The target is a PqqD family protein from unclassified Theionarchaea.

Target sequence: MRLFVVKTGGRTLRVRKEDFGCAILDRDLYVEGNETVYKVLELFSQGKTLEEAIHILAERENASPEEVRKDVLSLIKMFNDFGWFCEFTETEGE

Starting nanobody, numbered sequentially along the chain: QVQLVESGGGSVQPGGSLRLSCVVSGYIPSISQVGWFRQVPGKGLEWVSGIILKLNVTYYADSVKGRFTISQDNAKNTVYLQMNSLKPEDTAMYYCAASPTADRSIRAFGYWGKGTQVTVSS

Co-folded model of the target and the binder:
Amino acid sequence: MRLFVVKTGGRTLRVRKEDFGCAILDRDLYVEGNETVYKVLELFSQGKTLEEAIHILAERENASPEEVRKDVLSLIKMFNDFGWFCEFTETEGE
Amino acid sequence: QVQLVESGGGSVQPGGSLRLSCVVSGYIPSISQVGWFRQVPGKGLEWVSGIILKLNVTYYADSVKGRFTISQDNAKNTVYLQMNSLKPEDTAMYYCAASPTADRSIRAFGYWGKGTQVTVSS
Repeated sequence: MRLFVVKTGGRTLRVRKEDFGCAILDRDLYVEGNETVYKVLELFSQGKTLEEAIHILAERENASPEEVRKDVLSLIKMFNDFGWFCEFTETEGE
Repeated sequence: QVQLVESGGGSVQPGGSLRLSCVVSGYIPSISQVGWFRQVPGKGLEWVSGIILKLNVTYYADSVKGRFTISQDNAKNTVYLQMNSLKPEDTAMYYCAASPTADRSIRAFGYWGKGTQVTVSS
């Protein structure tokens, strides 16, 4: 079973892998996301920095880091608008 | 200017299904999400479900998860709410609304349809 927890912004997100991508539970809020949402949350849960996550995804997808960065930053903005505040740090000195 | 038109409401017995449609027209590129809200006469609006259009991310209130499904057809600029296993408690006027952001607060939704009635009764 592929289940993990993401703790961020004072919240606990419970993430489960699904055939369509993932299911996410934030207390009483139920969210469904695609495979990309799942992969990014998984890397965040593993403590990766933004740069580490971009490089890992770029290698896995055979995609340019620049394209991956754009997609990841767009997803992070959506997380922030949701009030999740899932942060990869942009500074390496943290 | 953005316009939203709901359709598909009606009367159904408990356990039945309905599919609501929300046709979005006007300056569509400014819209990031569409949400469904419902209101029982004399009560406040209750958020039901939402969809982030570009990312196709869907989310649901606890009271409807597993029974309702929100989806979109970009070619028709239409958002759907498939409502299964309907209960008398789902009886309400259903509104679709649109927002330029993924902010879930009701104040972020600046465009509203006129509503479509759903009645679940034996």

All structures and binding outcomes here are computational estimates, and none has been measured.

The first design has serine in place of Ala102, in the binder's CDR3, and is predicted to impair binding severely. Alanine rests against the target's helical residues Met78, Asp81 and Phe82, whereas the serine variant has no reliable pose. A hydroxyl adds bulk and needs a hydrogen-bond partner, so it probably suits this largely nonpolar spot less well than a plain methyl group. The starting nanobody remains the running best.

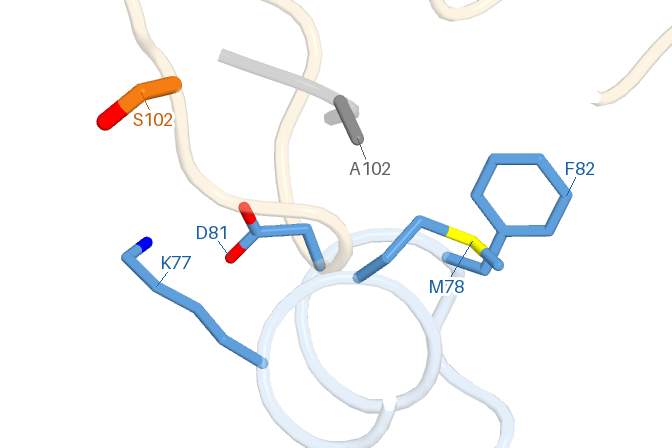
Serine in place of Ala102, laid onto the earlier pose, with the old side chain gray, the new one orange and target Lys77, Met78, Asp81 and Phe82 blue. Here and below, any dashes link polar atoms that lie close in one sampled model; the text follows the consensus of the predictions, so the two can differ.

Asparagine in place of both Thr58 in CDR2 and Arg104 in CDR3 is also predicted to impair binding greatly. Thr58 makes a backbone-to-backbone hydrogen bond with Glu32 on a target strand. Arg104, though close to the like charge of target Arg11, lies against Leu29 and Phe82 and hydrogen-bonds to the Phe82 backbone. Asparagine may be too short to replace those contacts, but no dependable pose emerges, and neither swap can be blamed alone.

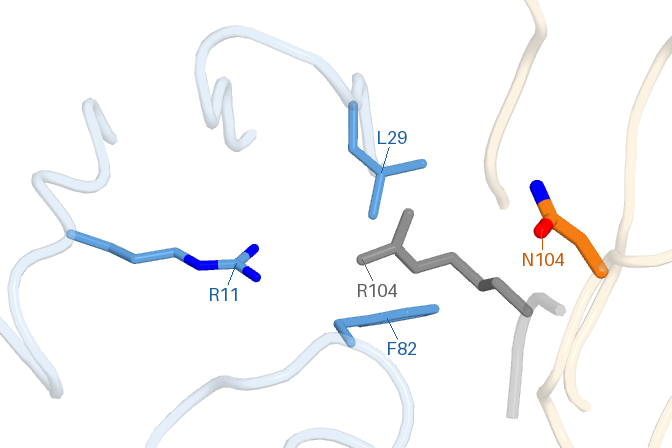
Asparagine in place of Arg104, with target Arg11, Leu29 and Phe82.

With lysine in place of Thr58 and arginine in place of Thr101, the next design is predicted to impair binding sharply. The binder's Thr101 only grazes target Asp81, and the complex cannot be placed with confidence after the swaps. Each puts a positive charge near an acidic target residue, Glu32 or Asp81, but proximity alone does not ensure a salt bridge.

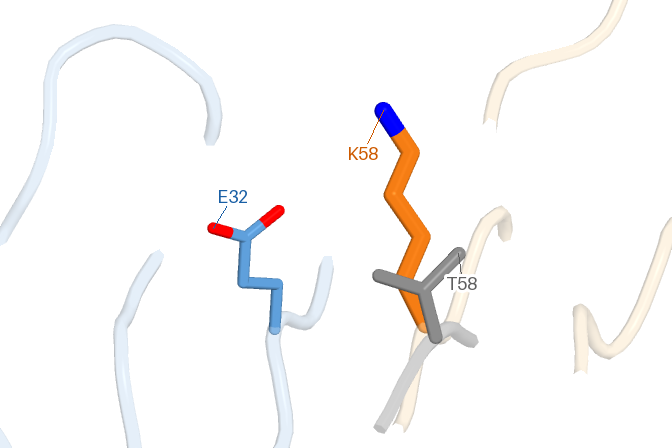
Lysine in place of Thr58, with target Glu32.

Phenylalanine in place of Ser32 in CDR1, together with lysine in place of Pro100 in CDR3, is predicted to impair binding heavily. Neither original residue has a lasting contact with the target, and the variant has no trustworthy pose, so contacts do not explain the loss. Proline restricts the backbone, and removing it could alter the loop.

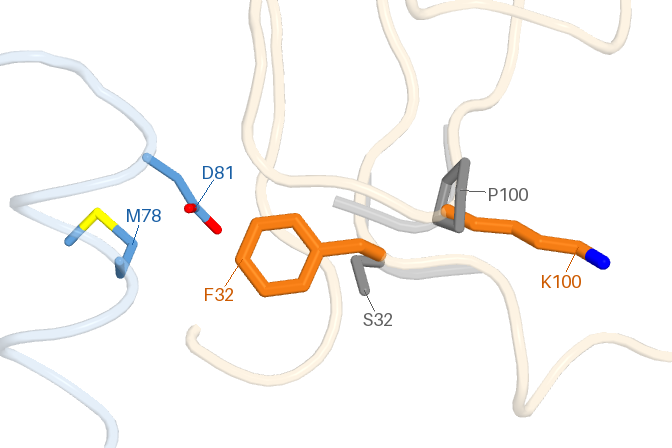
Phenylalanine in place of Ser32 and lysine in place of Pro100, laid onto the earlier pose, with target Met78 and Asp81.

Another design combines lysine in place of Thr58, lysine in place of Pro100 and arginine in place of Thr101. It is predicted to impair binding severely. The backbone bond from binder position 58 to target Glu32 can no longer be assessed, because the pose is uncertain. Adding Lys100 does not rescue the Lys58 and Arg101 pair, and the starting nanobody is still the running best.

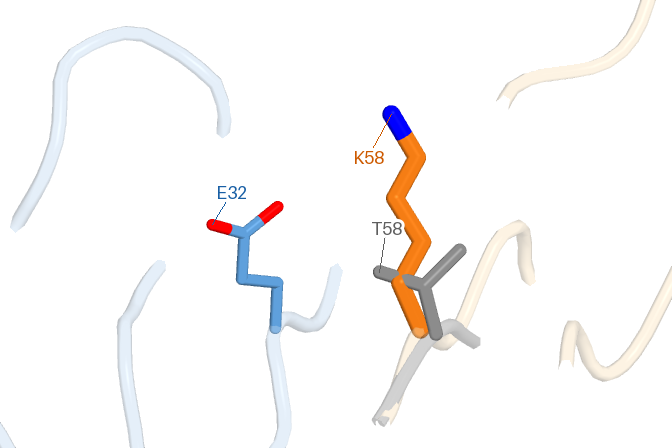
Lysine in place of Thr58, with target Glu32.

Pairing phenylalanine in place of Ser32 with lysine in place of Thr58 is predicted to improve binding. Where serine made no regular contact, Phe32 lies against target Lys77 and Met78, whose long side chains offer nonpolar surface to an aromatic ring. Lys58 retains the bond to Glu32, which uses only backbone atoms.

Elsewhere, the binder's Leu55 gains contact with Ser74 and its Ile52 loses Phe82, while Arg104 gives up both its bond to Phe82 and its closeness to Arg11. The new aromatic packing is a plausible source of the gain, although neither swap is tested alone. Both are carried forward in the new running best.

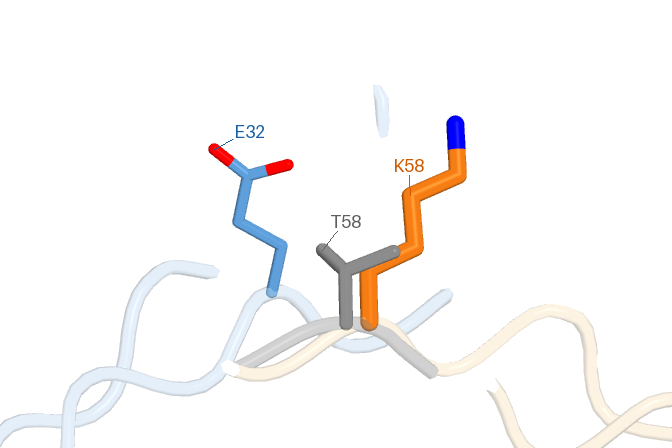
Lysine in place of Thr58, with target Glu32.

Arginine in place of Ser105, in CDR3, is predicted to improve binding further. Neither side chain touches the target consistently. The binder's Val57 gains contact with target Gly33, while Phe32 loses Lys77 and Leu55 loses Ser74. These shifts do not clearly explain the gain, which may be indirect. Arg105 joins the running best.

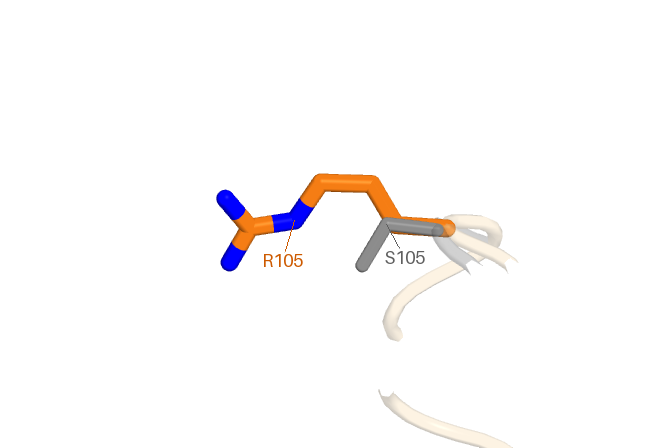
Arginine in place of Ser105, with no target residue close enough to be drawn.

A design with serine in place of Lys54, arginine in place of Thr101 and arginine in place of Ala108 is predicted to impair binding greatly. Binder positions 54 and 108 have no persistent contact before or after, and Arg101 loses threonine's light touch on target Lys77 and Asp81. Other contacts disappear too: Phe32 with target Met78, Val57 with Gly33, and the Leu55 backbone hydrogen bond to Asn34. The disturbance thus reaches beyond the swapped positions, and the design is set aside.

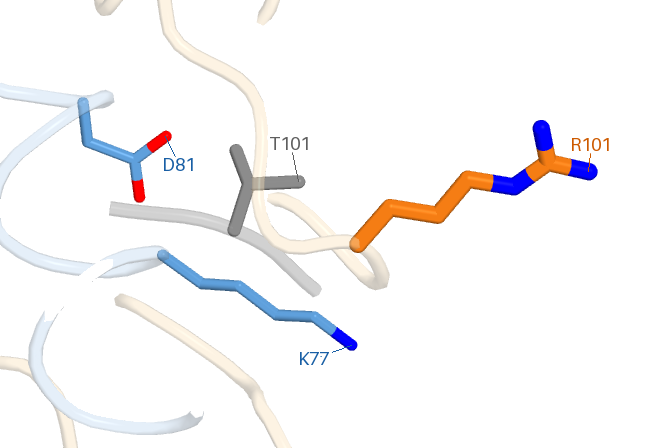
Arginine in place of Thr101, with target Lys77 and Asp81.

On its own, arginine in place of Thr101 is predicted to impair binding drastically. Threonine merely brushes target Lys77 and Asp81, yet replacing it leaves no credible pose. This swap could therefore account for much of the damage in the earlier combinations containing it. Perhaps the compact, branched threonine helps shape CDR3, or arginine is too bulky beside the helix.

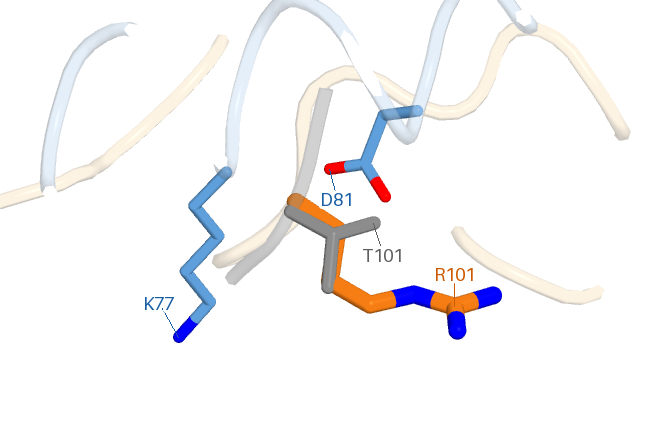
Arginine in place of Thr101, shown beside target Lys77 and Asp81.

Aspartate in place of Lys58, arginine in place of Tyr59 and arginine in place of Ala102 are together predicted to impair binding severely. In the running best, Tyr59 covers target Leu29, Val31 and Phe82, while Ala102 sits against Met78, Asp81 and Phe82 and makes a backbone hydrogen bond to Asp81. The variant has no reliable pose. Charged groups on this greasy surface are likely to be costly, as is an acid near target Glu32, but the effects cannot be separated.

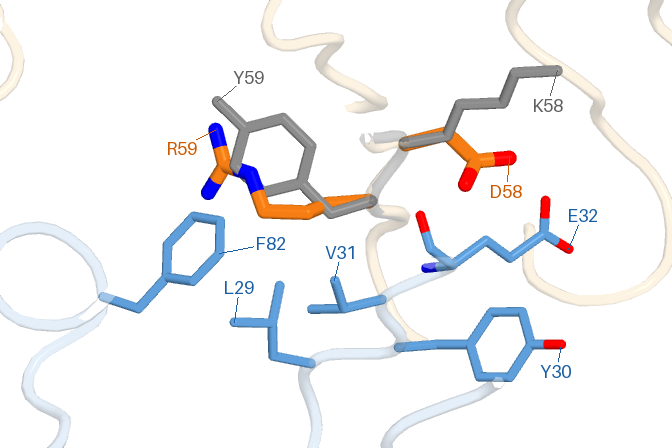
Arginine in place of Tyr59 and aspartate in place of Lys58, laid onto the earlier pose, with target Leu29, Tyr30, Val31, Glu32 and Phe82.

Within CDR3, leucine in place of Pro100, lysine in place of Ala102 and glutamate in place of Asp103 are predicted to impair binding. The nanobody adopts a different pose. Leu100 loses proline's faint contact with target Lys77, and Lys102 keeps none of alanine's contacts. Glu103 lies against Met78, whereas aspartate only skimmed Asp81. The result fits a preference for alanine at 102, without isolating it.

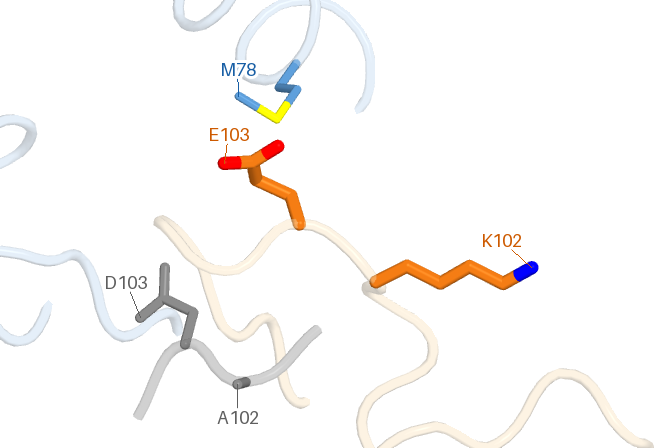
Lysine in place of Ala102 and glutamate in place of Asp103, with target Met78 and the old binder laid onto the new pose.

The next design has tyrosine in place of Val57, valine in place of Tyr59 and asparagine in place of Asp103, and is predicted to impair binding by a wide margin. No convincing pose remains. Val57 had fitted against target Gly33 and Met78, where a ring may be too large, and valine at 59 probably cannot span Leu29, Val31 and Phe82 as tyrosine does. The role of Asn103 is unresolved, and the running best is unchanged.

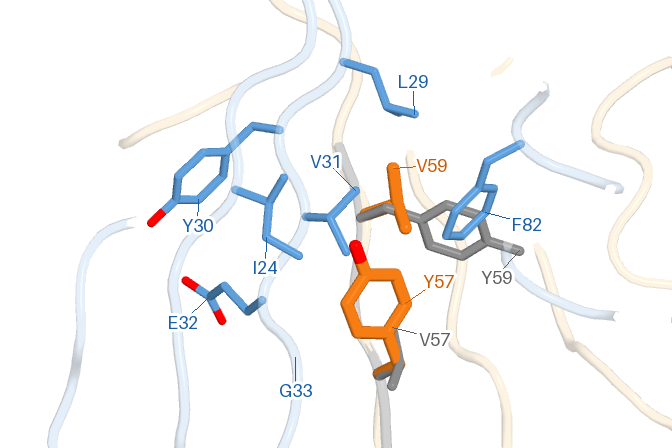
Tyrosine in place of Val57 and valine in place of Tyr59, laid onto the earlier pose, with target Ile24, Leu29, Tyr30, Val31, Glu32, Gly33 and Phe82.

Lysine in place of Pro100, as a single swap, is predicted to impair binding greatly. Proline's marginal contact with target Lys77 goes, and lysine finds no steady partner. So small a change in contacts hardly explains the result, which may instead reflect how this particular CDR3 sequence folds.

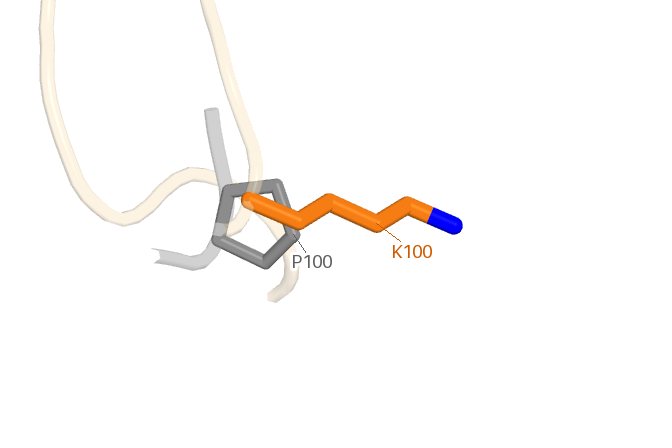
Lysine in place of Pro100, with no target residue near enough to be drawn.

Combining lysine in place of Pro100 with serine in place of Asp103 and arginine in place of Ala108 is predicted to improve binding. Lys100 and Arg108 make no lasting contact, and Ser103 grazes target Asp81 just as aspartate did. Removing a negative charge near Asp81 may relieve repulsion, although the contacts do not establish this. Since Lys100 alone is unfavorable, its effect evidently depends on one or both accompanying swaps. All three enter the running best.

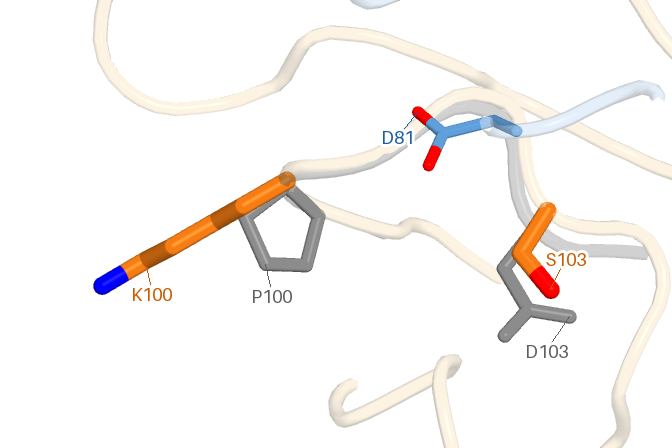
Lysine in place of Pro100 and serine in place of Asp103, with target Asp81.

In this altered loop, arginine in place of Thr101 is again predicted to impair binding severely. Threonine's slight contact with target Asp81 gives way to an uncertain pose. The same result in two CDR3 sequences suggests that the position tolerates arginine poorly, despite the nearby acid.

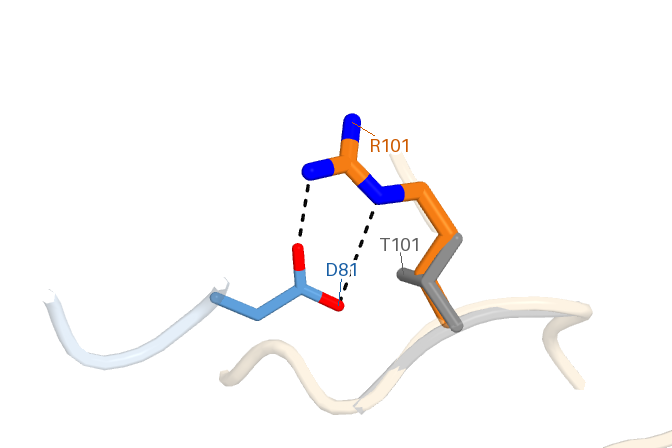
Arginine in place of Thr101, with target Asp81.

Glutamate in place of Phe32 and asparagine in place of Lys58 are predicted to impair binding heavily. The binder's Glu32 loses the ring's packing on target Met78 and brings a negative charge close to Asp81. Asn58 preserves the backbone bond to the target's own Glu32. Meanwhile, binder Leu55 gains contact with Met78 and Val57 loses Gly33. Trading nonpolar packing for repulsion is the likelier cause, though the asparagine may contribute. Neither swap is kept.

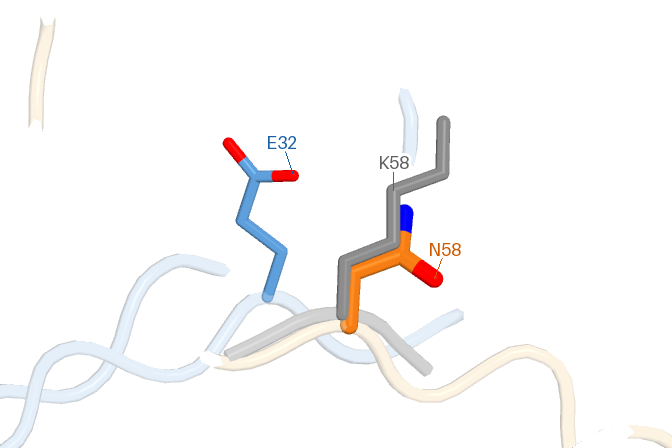
Asparagine in place of Lys58, with target Glu32.

A design with aspartate in place of Pro29, valine in place of Ile52 and arginine in place of Thr101 is predicted to impair binding greatly. Binder position 29 stays clear of the target, Val52 rests on Met78 where isoleucine scarcely reached it, and Arg101 only brushes Asp81, as threonine did. Val57 again loses Gly33. These modest changes do not explain so large a loss, but its behavior alone makes Arg101 the main suspect.

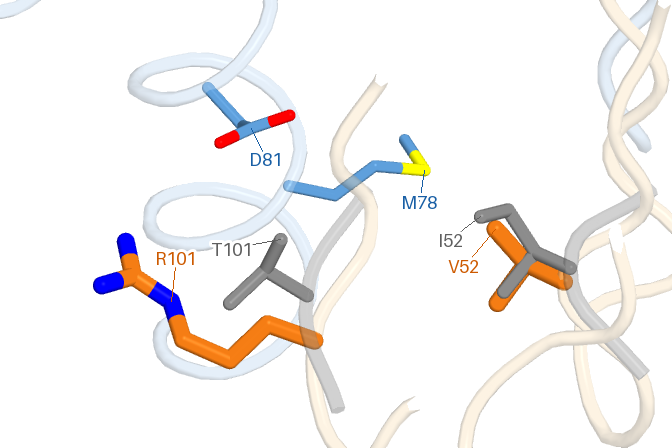
Arginine in place of Thr101 and valine in place of Ile52, with target Met78 and Asp81.

The best design overall carries Phe32, Lys58, Lys100, Ser103, Arg105 and Arg108. Its modelled interface is confident, and it is predicted to improve binding greatly over the starting nanobody.

Final sequence: QVQLVESGGGSVQPGGSLRLSCVVSGYIPSIFQVGWFRQVPGKGLEWVSGIILKLNVKYYADSVKGRFTISQDNAKNTVYLQMNSLKPEDTAMYYCAASKTASRRIRRFGYWGKGTQVTVSS

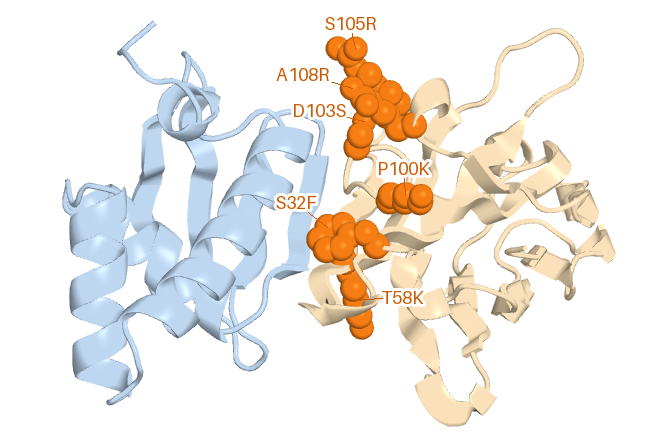
The whole final complex, with the target pale blue, the binder pale orange and the side chains that differ from the start as orange spheres.

The predictions favor a binder that pairs its backbone with the target's strand edge and covers the adjoining nonpolar surface. Binder Lys58, Tyr60 and Asp62 make backbone hydrogen bonds to target Glu32, Tyr30 and Asp28, respectively, so their geometry probably matters more than their charge. Around them, the aromatic Tyr59 spans Leu29, Val31 and Phe82, Trp47 and Arg104 lie on Leu29, and Lys65 lies on Tyr30.

Along the target helix, the favored side chains are nonpolar and matched to the space: an aromatic ring at binder position 32 against Met78, leucine at 55 against Leu75, compact valine at 57 between Gly33 and Met78, and alanine at 102 against Met78 and Asp81. Threonine is best retained at 101. Arg105 helps without a steady contact, while Lys100, Ser103 and Arg108 are supported only as a set.

The clearest things to avoid are arginine at 101, even a small polar addition at 102, and lysine at 100 without its companion swaps. With less certainty, since these changes come only in combinations, the predictions also disfavor losing the ring at 59 or placing an acidic side chain near target Asp81.